# Reading the interface between a nanobody and a RelE/ParE family protein

The starting design is a nanobody (VHH) that sits against a strand and neighbouring helices of its target, a RelE/ParE family plasmid stabilization system protein from Bacillota. All structures and binding effects described here are computed, not measured.

Target: MKIIYKKAAIDDLLNTENYIINQFHNDQAAKKLKNNIVDTISLLKDNPYLGPKMSDRFDIDTPFRYLIVSKQLVFYNVNEENIEIIRILDSRQDYLSLLF

Starting design: EVQLLESGGGLVQPGGSLRLSCAASGFTINNYAMSWVRQAPGKGPEWVSGIIVRYDIIYYADSVQGRFTISRDNSKNTLYLQMNSLRAEDTAVYYCARSPENATDSEILRLFLRSRGQGTLVTVSS

The two are predicted to dock like this:
Amino acid sequence: MKIIYKKAAIDDLLNTENYIINQFHNDQAAKKLKNNIVDTISLLKDNPYLGPKMSDRFDIDTPFRYLIVSKQLVFYNVNEENIEIIRILDSRQDYLSLLF
Amino acid sequence: EVQLLESGGGLVQPGGSLRLSCAASGFTINNYAMSWVRQAPGKGPEWVSGIIVRYDIIYYADSVQGRFTISRDNSKNTLYLQMNSLRAEDTAVYYCARSPENATDSEILRLFLRSRGQGTLVTVSS
Repeated sequence: MKIIYKKAAIDDLLNTENYIINQFHNDQAAKKLKNNIVDTISLLKDNPYLGPKMSDRFDIDTPFRYLIVSKQLVFYNVNEENIEIIRILDSRQDYLSLLF
Repeated sequence: EVQLLESGGGLVQPGGSLRLSCAASGFTINNYAMSWVRQAPGKGPEWVSGIIVRYDIIYYADSVQGRFTISRDNSKNTLYLQMNSLRAEDTAVYYCARSPENATDSEILRLFLRSRGQGTLVTVSS
């Protein structure tokens, strides 16, 4: 299966990377977090259902699943041809409001 | 000297296919984000597709997802755009663009406007 990032997910990833670089002046930590997120997402190619369903944890009618990488939540959807990365949001923000 | 040379455009009927190429020189594409940007006659530039080459992170504008496929060949330092199921609204000059891996959409378009090449014309017409 192919992994496709929604534009919003790319923006989420780059905004987080740029935030760490600009606020903490730590390029190495920013790249390490980006690498960890991307590497964990790549596992979905062979394990599309690795992440738990959102509907099992939240009382929300959605097919979306999620992965936890450090303090980031990676929301994704599995369809017949592709795995779509929807958003990559900090676990401490109001991610349900941003996602829906 | 950094150069991007687009090719592969042409005249094609609706529903047809074309494959665009972007030969890069003066830098290694693997160290950058690479994008396809198009500009229809009389309109502003529109971002089409991108790849953060090192990580193989691929993404598309909604208008082309499912029809267009971005790819690259690092050994040839070349970016590709396979365009299928072409429509009249895809008629434009197509350009490739280089940006830092962490560039935002506005930065990508700004960098494109400062240093765009000749592009390659795609015309979709009956």

Numbering runs sequentially along each chain, not by an antibody scheme. Residues belong to the nanobody unless marked as the target's.

In the CDR2 loop, Ile58 hydrogen-bonds backbone to backbone with target Tyr5, while Tyr55, Ile57 and Tyr59 pack against the nearby target surface. In CDR3, Asn102 hydrogen-bonds to target Asn18, and Glu101 and Asp105 form salt bridges with target Lys34 and Lys7, respectively. Each trial mutates the best design so far, called the parent.

## Trial 1

Problem: What does Asn30 to Arg, in CDR1, do?

Solution: Predicted affinity is about the same, so the parent stays. Neither side chain keeps a steady hold on the target.

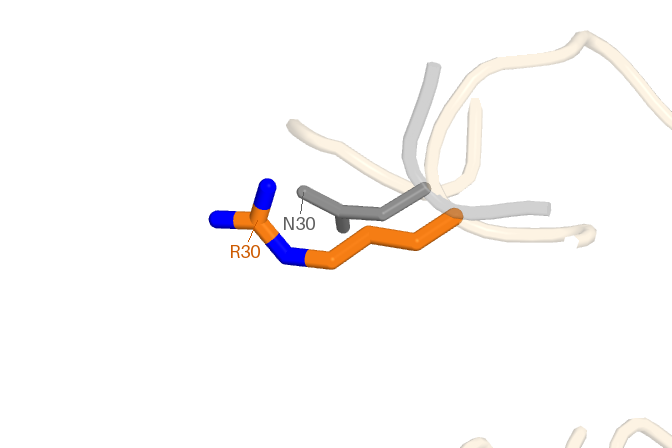
Asn30 to Arg, with the old side chain gray and the new one orange; target residues, blue in close-ups, are too distant to appear here. Only one of the repeated predictions is pictured each time, with dashes for its possible hydrogen bonds; the description keeps to bonds found in a majority of the models.

## Trial 2

Problem: How does Leu113 to Pro, in CDR3, fare?

Solution: It is predicted to bind more tightly and becomes the parent. Neither residue makes lasting contact with the target, and Glu101 loses its salt bridge to target Lys34, so the contacts do not explain the gain.

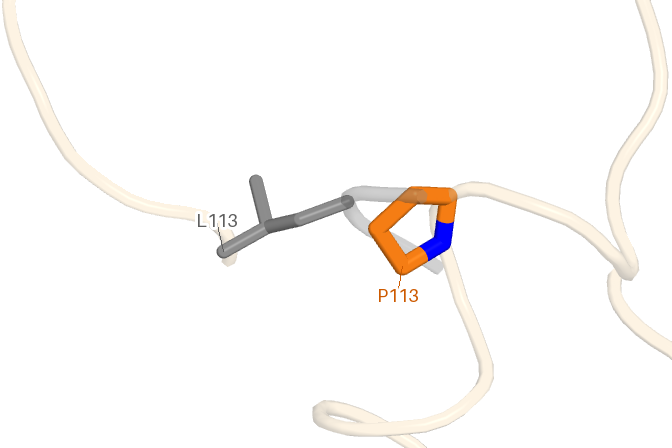
Leu113 to Pro, with no target residue near enough to show.

## Trial 3

Problem: What follows from Asp105 to Ile with Pro113 to Ala, both in CDR3?

Solution: Predicted binding is essentially unchanged, and neither mutation is kept. Ile105 still rests against target Lys7, giving up the salt bridge but removing a negative charge near target Asp11. Ala113 stays out of the interface, while Arg54 comes near the similarly charged target Lys31.

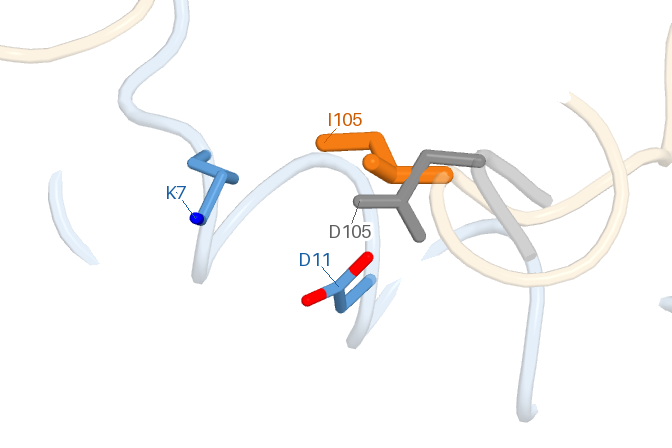
Asp105 to Ile beside target Lys7 and Asp11.

## Trial 4

Problem: What happens with Tyr59 to Val in CDR2 and Glu101 to Tyr in CDR3?

Solution: The variant is far less likely to bind, by the model, which cannot place it reliably. In the parent, Tyr59 lies against target Tyr5 and Ile10, while Glu101 only grazes target Leu14 and Lys34. Valine may be too short to replace the ring, but either mutation could be responsible.

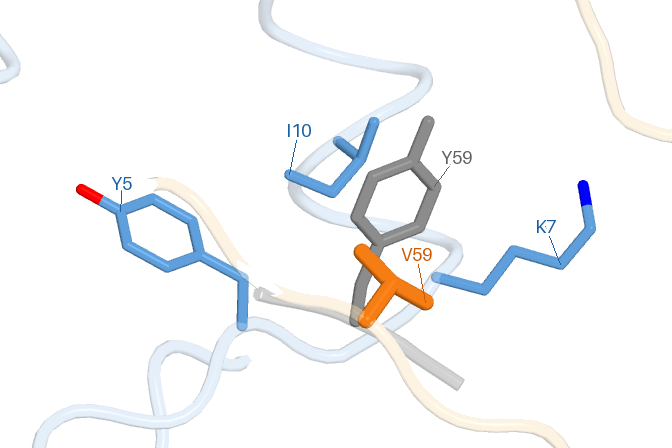
Tyr59 to Val near target Tyr5, Lys7 and Ile10.

## Trial 5

Problem: What does Asp105 to Ile do alone?

Solution: Predicted affinity stays level, and the parent is retained. Losing the salt bridge to target Lys7 may offset the relief of repulsion from target Asp11. Elsewhere, Asn102 settles against target Asn18, and Arg54 again approaches target Lys31.

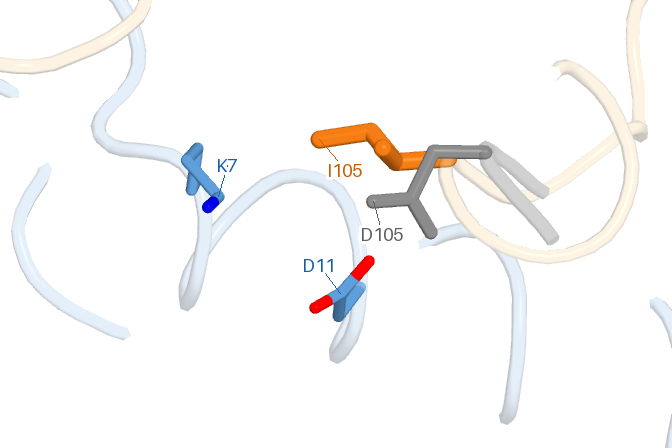
Asp105 to Ile, shown with target Lys7 and Asp11.

## Trial 6

Problem: How does the design respond to Ile108 to Glu, in CDR3?

Solution: There is a large predicted loss, with no dependable bound arrangement. Ile108 has no consistent target contact, so the interface offers no explanation. A charge replacing a hydrophobic side chain might disturb the loop's own fold.

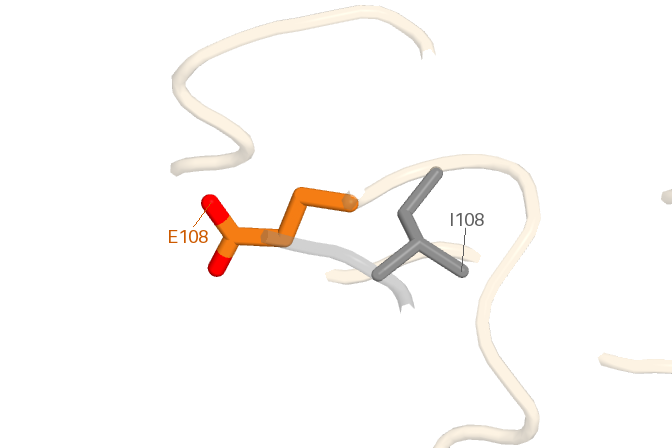
Ile108 to Glu, with no target residue in range.

## Trial 7

Problem: What comes of Ile57 to Leu in CDR2 with Arg114 to Ser in CDR3?

Solution: The variant is predicted to bind about as well as the parent, which stays. Leu57 keeps isoleucine's contacts with target Tyr5 and Ile10 but loses target Val38. Neither residue at 114 engages the target steadily.

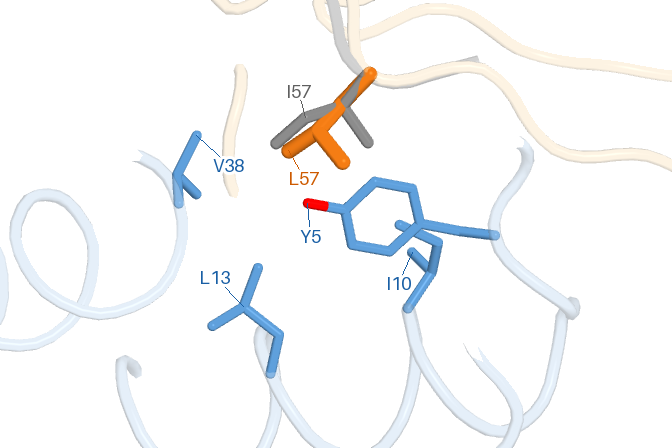
Ile57 to Leu among target Tyr5, Ile10, Leu13 and Val38.

## Trial 8

Problem: What is the effect of Asn102 to Tyr, in CDR3?

Solution: Predicted affinity is much lower, and the variant's placement is uncertain. Asn102 makes both backbone and side-chain hydrogen bonds with target Asn18. A bulky ring probably cannot reproduce the small amide's close polar fit.

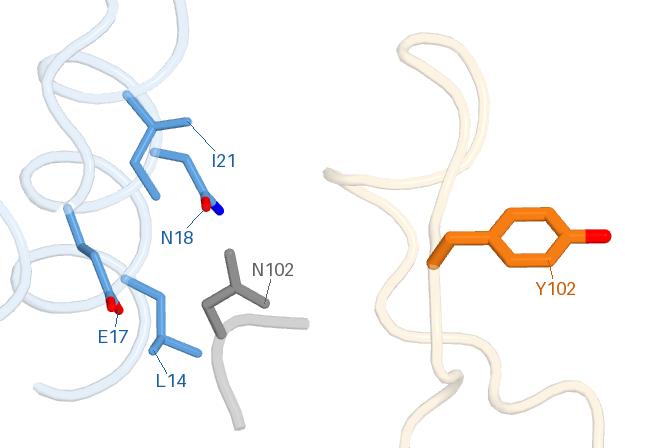
Asn102 to Tyr, overlaid on the parent's pose, near target Leu14, Glu17, Asn18 and Ile21.

## Trial 9

Problem: What happens when Asp105 to Ile is paired with Leu109 to Glu, also in CDR3?

Solution: The pair brings a large predicted gain and gives the new parent. Leu109 has no stable target contact, whereas Glu109 packs against target Lys7 and forms a salt bridge with it. Ile105 now touches target Lys7, Ile10 and Asp11, and both its backbone and Ser106 hydrogen-bond to that aspartate. Ile57 lets go of target Val38, and Tyr59 of target Tyr5.

Since Ile105 alone changes little, Glu109 makes the difference, though it may need Ile105 alongside. Moving the negative charge plausibly satisfies target Lys7 without repelling target Asp11.

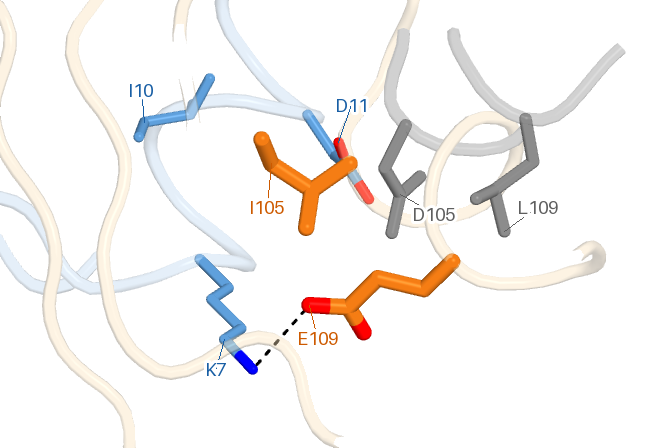
Asp105 to Ile and Leu109 to Glu with target Lys7, Ile10 and Asp11.

## Trial 10

Problem: How do Thr104 to Trp and Glu109 to Tyr, both in CDR3, fare together?

Solution: The variant is predicted to bind far more weakly, and no convincing complex emerges. Tyrosine cannot keep the salt bridge to target Lys7. Tryptophan may also crowd target Asp11, Leu14, Asn15 and Asn18, which Thr104 only brushes. The two effects cannot be separated here.

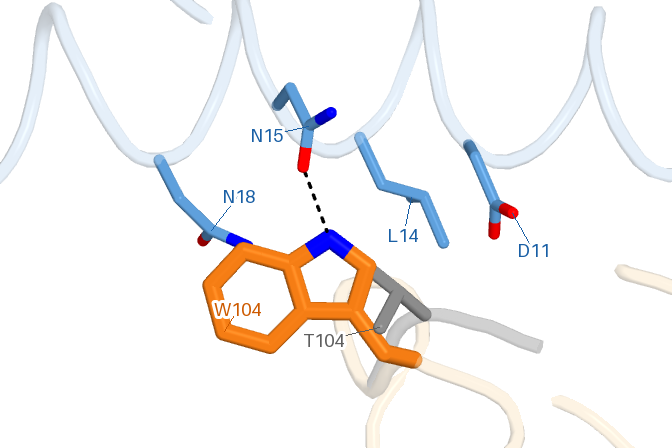
Thr104 to Trp facing target Asp11, Leu14, Asn15 and Asn18.

## Trial 11

Problem: What does Tyr59 to Phe, which removes a hydroxyl from CDR2, do?

Solution: Predicted affinity is far lower. The ring keeps target Ile10 but loses target Lys7. Among other shifts, Glu109 stops packing against that lysine, and Ser106 loses its backbone hydrogen bond to target Asp11. The hydroxyl may help organize this polar patch.

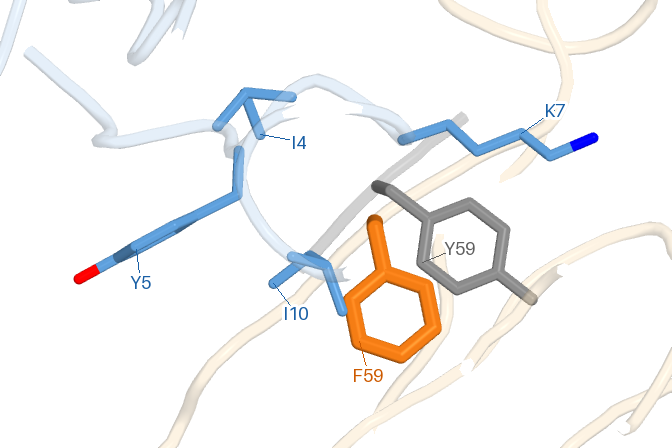
Tyr59 to Phe beside target Ile4, Tyr5, Lys7 and Ile10.

## Trial 12

Problem: What results from Thr104 to Phe?

Solution: A large predicted loss follows. Phe104 packs against target Asp11, Leu14 and Asn15, which threonine only skims, but Ile57 and Ile105 lose target Ile10, and Tyr59 loses target Lys7. The ring seems to gain its contacts by displacing more useful ones.

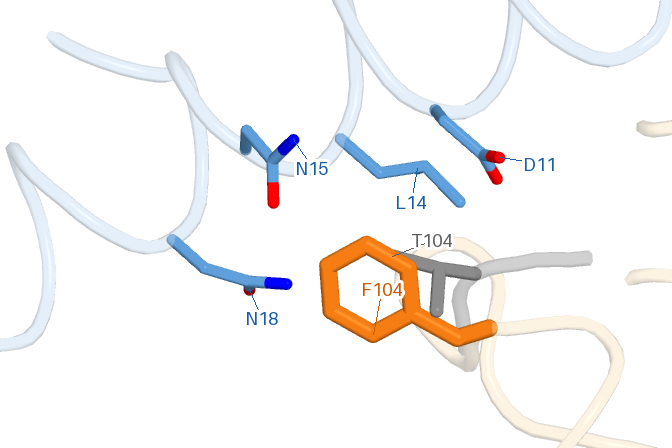
Thr104 to Phe with target Asp11, Leu14, Asn15 and Asn18.

## Trial 13

Problem: What is the outcome of Ile105 to Leu with Glu109 to Leu?

Solution: By the model, binding is much less likely, and the nanobody has no clear docking position. Leu109 lacks the charge to pair with target Lys7, and different branching at 105 may alter the fit against target Ile10 and Asp11. Neither mutation is tested alone.

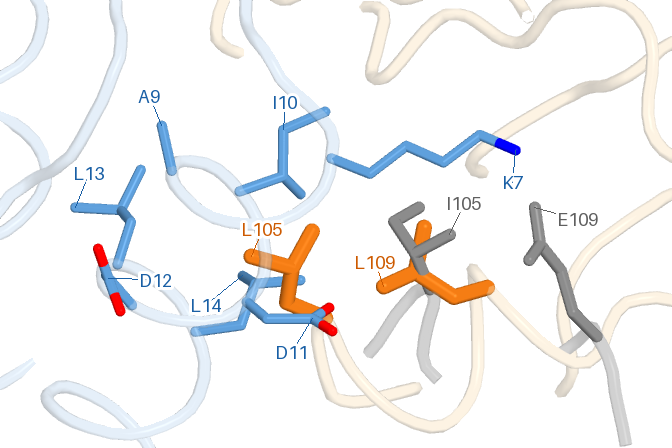
Ile105 to Leu and Glu109 to Leu, overlaid on the parent's pose, near target residues including Lys7, Ile10 and Asp11.

## Trial 14

Problem: What do Ile57 to Leu and Ile105 to Tyr do together?

Solution: They lower predicted affinity sharply. Leu57 trades target Ile10 for target Val38. Tyr105 keeps only target Lys7, and the hydrogen bonds from positions 105 and 106 to target Asp11 disappear. The ring may be too large, though Leu57 could also account for the loss.

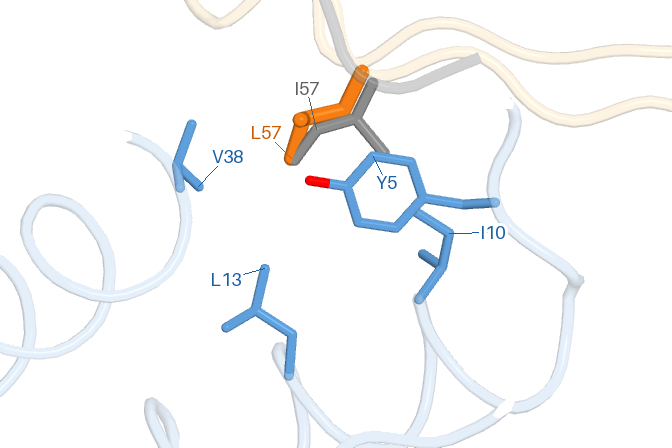
Ile57 to Leu near target Tyr5, Ile10, Leu13 and Val38.

## Trial 15

Problem: How does Ile57 to Leu fare by itself?

Solution: It is predicted to bind much more weakly. Leu57 still touches target Tyr5 and Ile10, and only Glu109's packing against target Lys7 is lost, so the contacts explain little. The tolerance seen in trial 7 may depend on that earlier parent or on the accompanying Ser114.

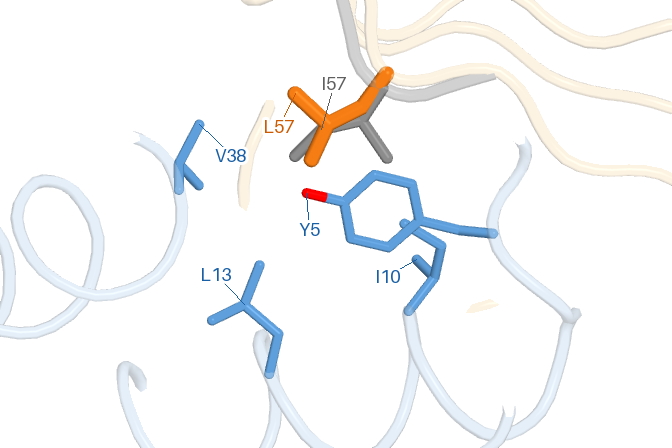
Ile57 to Leu, shown with target Tyr5, Ile10, Leu13 and Val38.

## Trial 16

Problem: What follows from Tyr55 to Trp in CDR2 with Ile105 to Arg?

Solution: The predicted loss is large, and no trustworthy bound structure is found. Tyr55 rests on target Lys34 and Val38, where tryptophan may fit poorly. Arginine puts a long, positive side chain where Ile105 meets target Lys7 and Ile10. Either could be at fault.

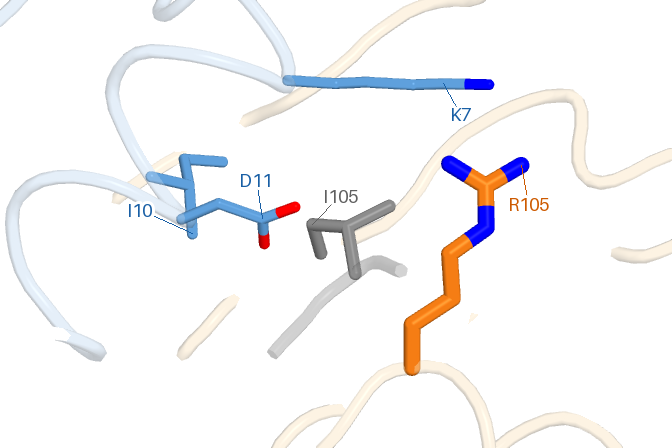
Ile105 to Arg, overlaid on the parent's pose, beside target Lys7, Ile10 and Asp11.

## Trial 17

Problem: What happens with Ile57 to Val and Tyr59 to Phe?

Solution: Predicted affinity is far lower, so the parent stands. Val57 exchanges target Ile10 for target Val38, and Phe59 loses target Lys7. Glu101 regains its salt bridge to target Lys34, but Ile105 and Ser106 lose their backbone hydrogen bonds to target Asp11. Trial 11 suggests Phe59 alone could explain the loss.

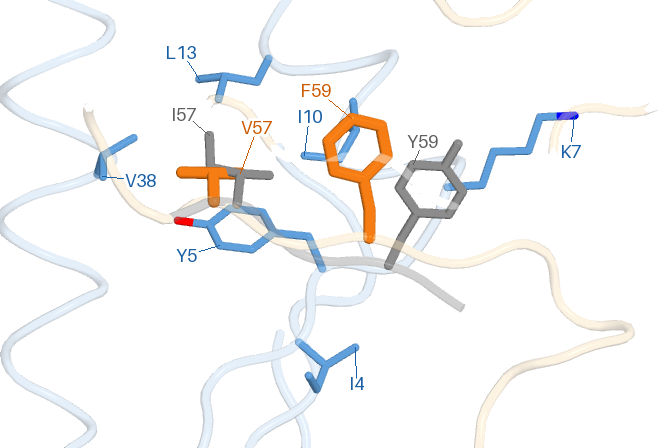
Ile57 to Val and Tyr59 to Phe among target residues including Tyr5, Lys7, Ile10 and Val38.

## The final design and what the target wants

The best design comes from trial 9 and carries Asp105 to Ile, Leu109 to Glu and Leu113 to Pro. It is predicted to bind far more tightly than the start, with a confidently modelled interface.

Final design: EVQLLESGGGLVQPGGSLRLSCAASGFTINNYAMSWVRQAPGKGPEWVSGIIVRYDIIYYADSVQGRFTISRDNSKNTLYLQMNSLRAEDTAVYYCARSPENATISEIERLFPRSRGQGTLVTVSS

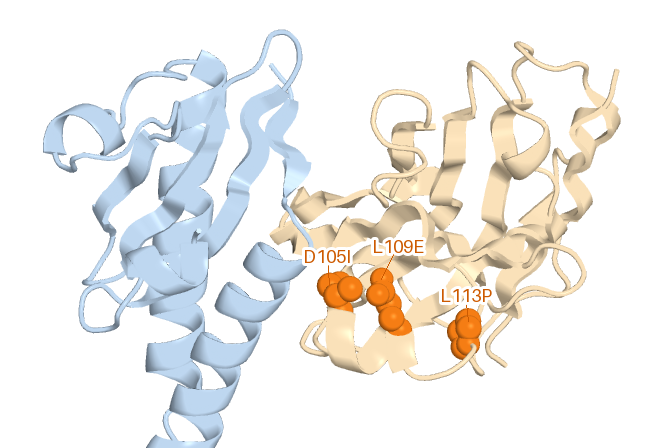
The final complex, with the target pale blue, the binder pale orange and side chains that differ from the start as orange spheres.

The predictions favor a binder built around target Lys7, Ile10 and Asp11. Acidic Glu109 pairs with the lysine, hydrophobic Ile105 packs against all three, and small, polar Ser106 hydrogen-bonds to the aspartate. In CDR2, they favor isoleucine at 57 and tyrosine at 59, flanking Ile58's backbone bond to target Tyr5. Tyr55 covers target Lys34 and Val38, and a compact amide at 102 suits target Asn18.

The predictions also favor keeping Ile108, and Pro113 over leucine, although neither steadily touches the target. They argue against large rings at 102 or 104, and against even the conservative Leu57 or Phe59 in the final interface. Removing the charge at 109 or enlarging 105 also looks unfavorable, though that evidence comes only from paired mutations.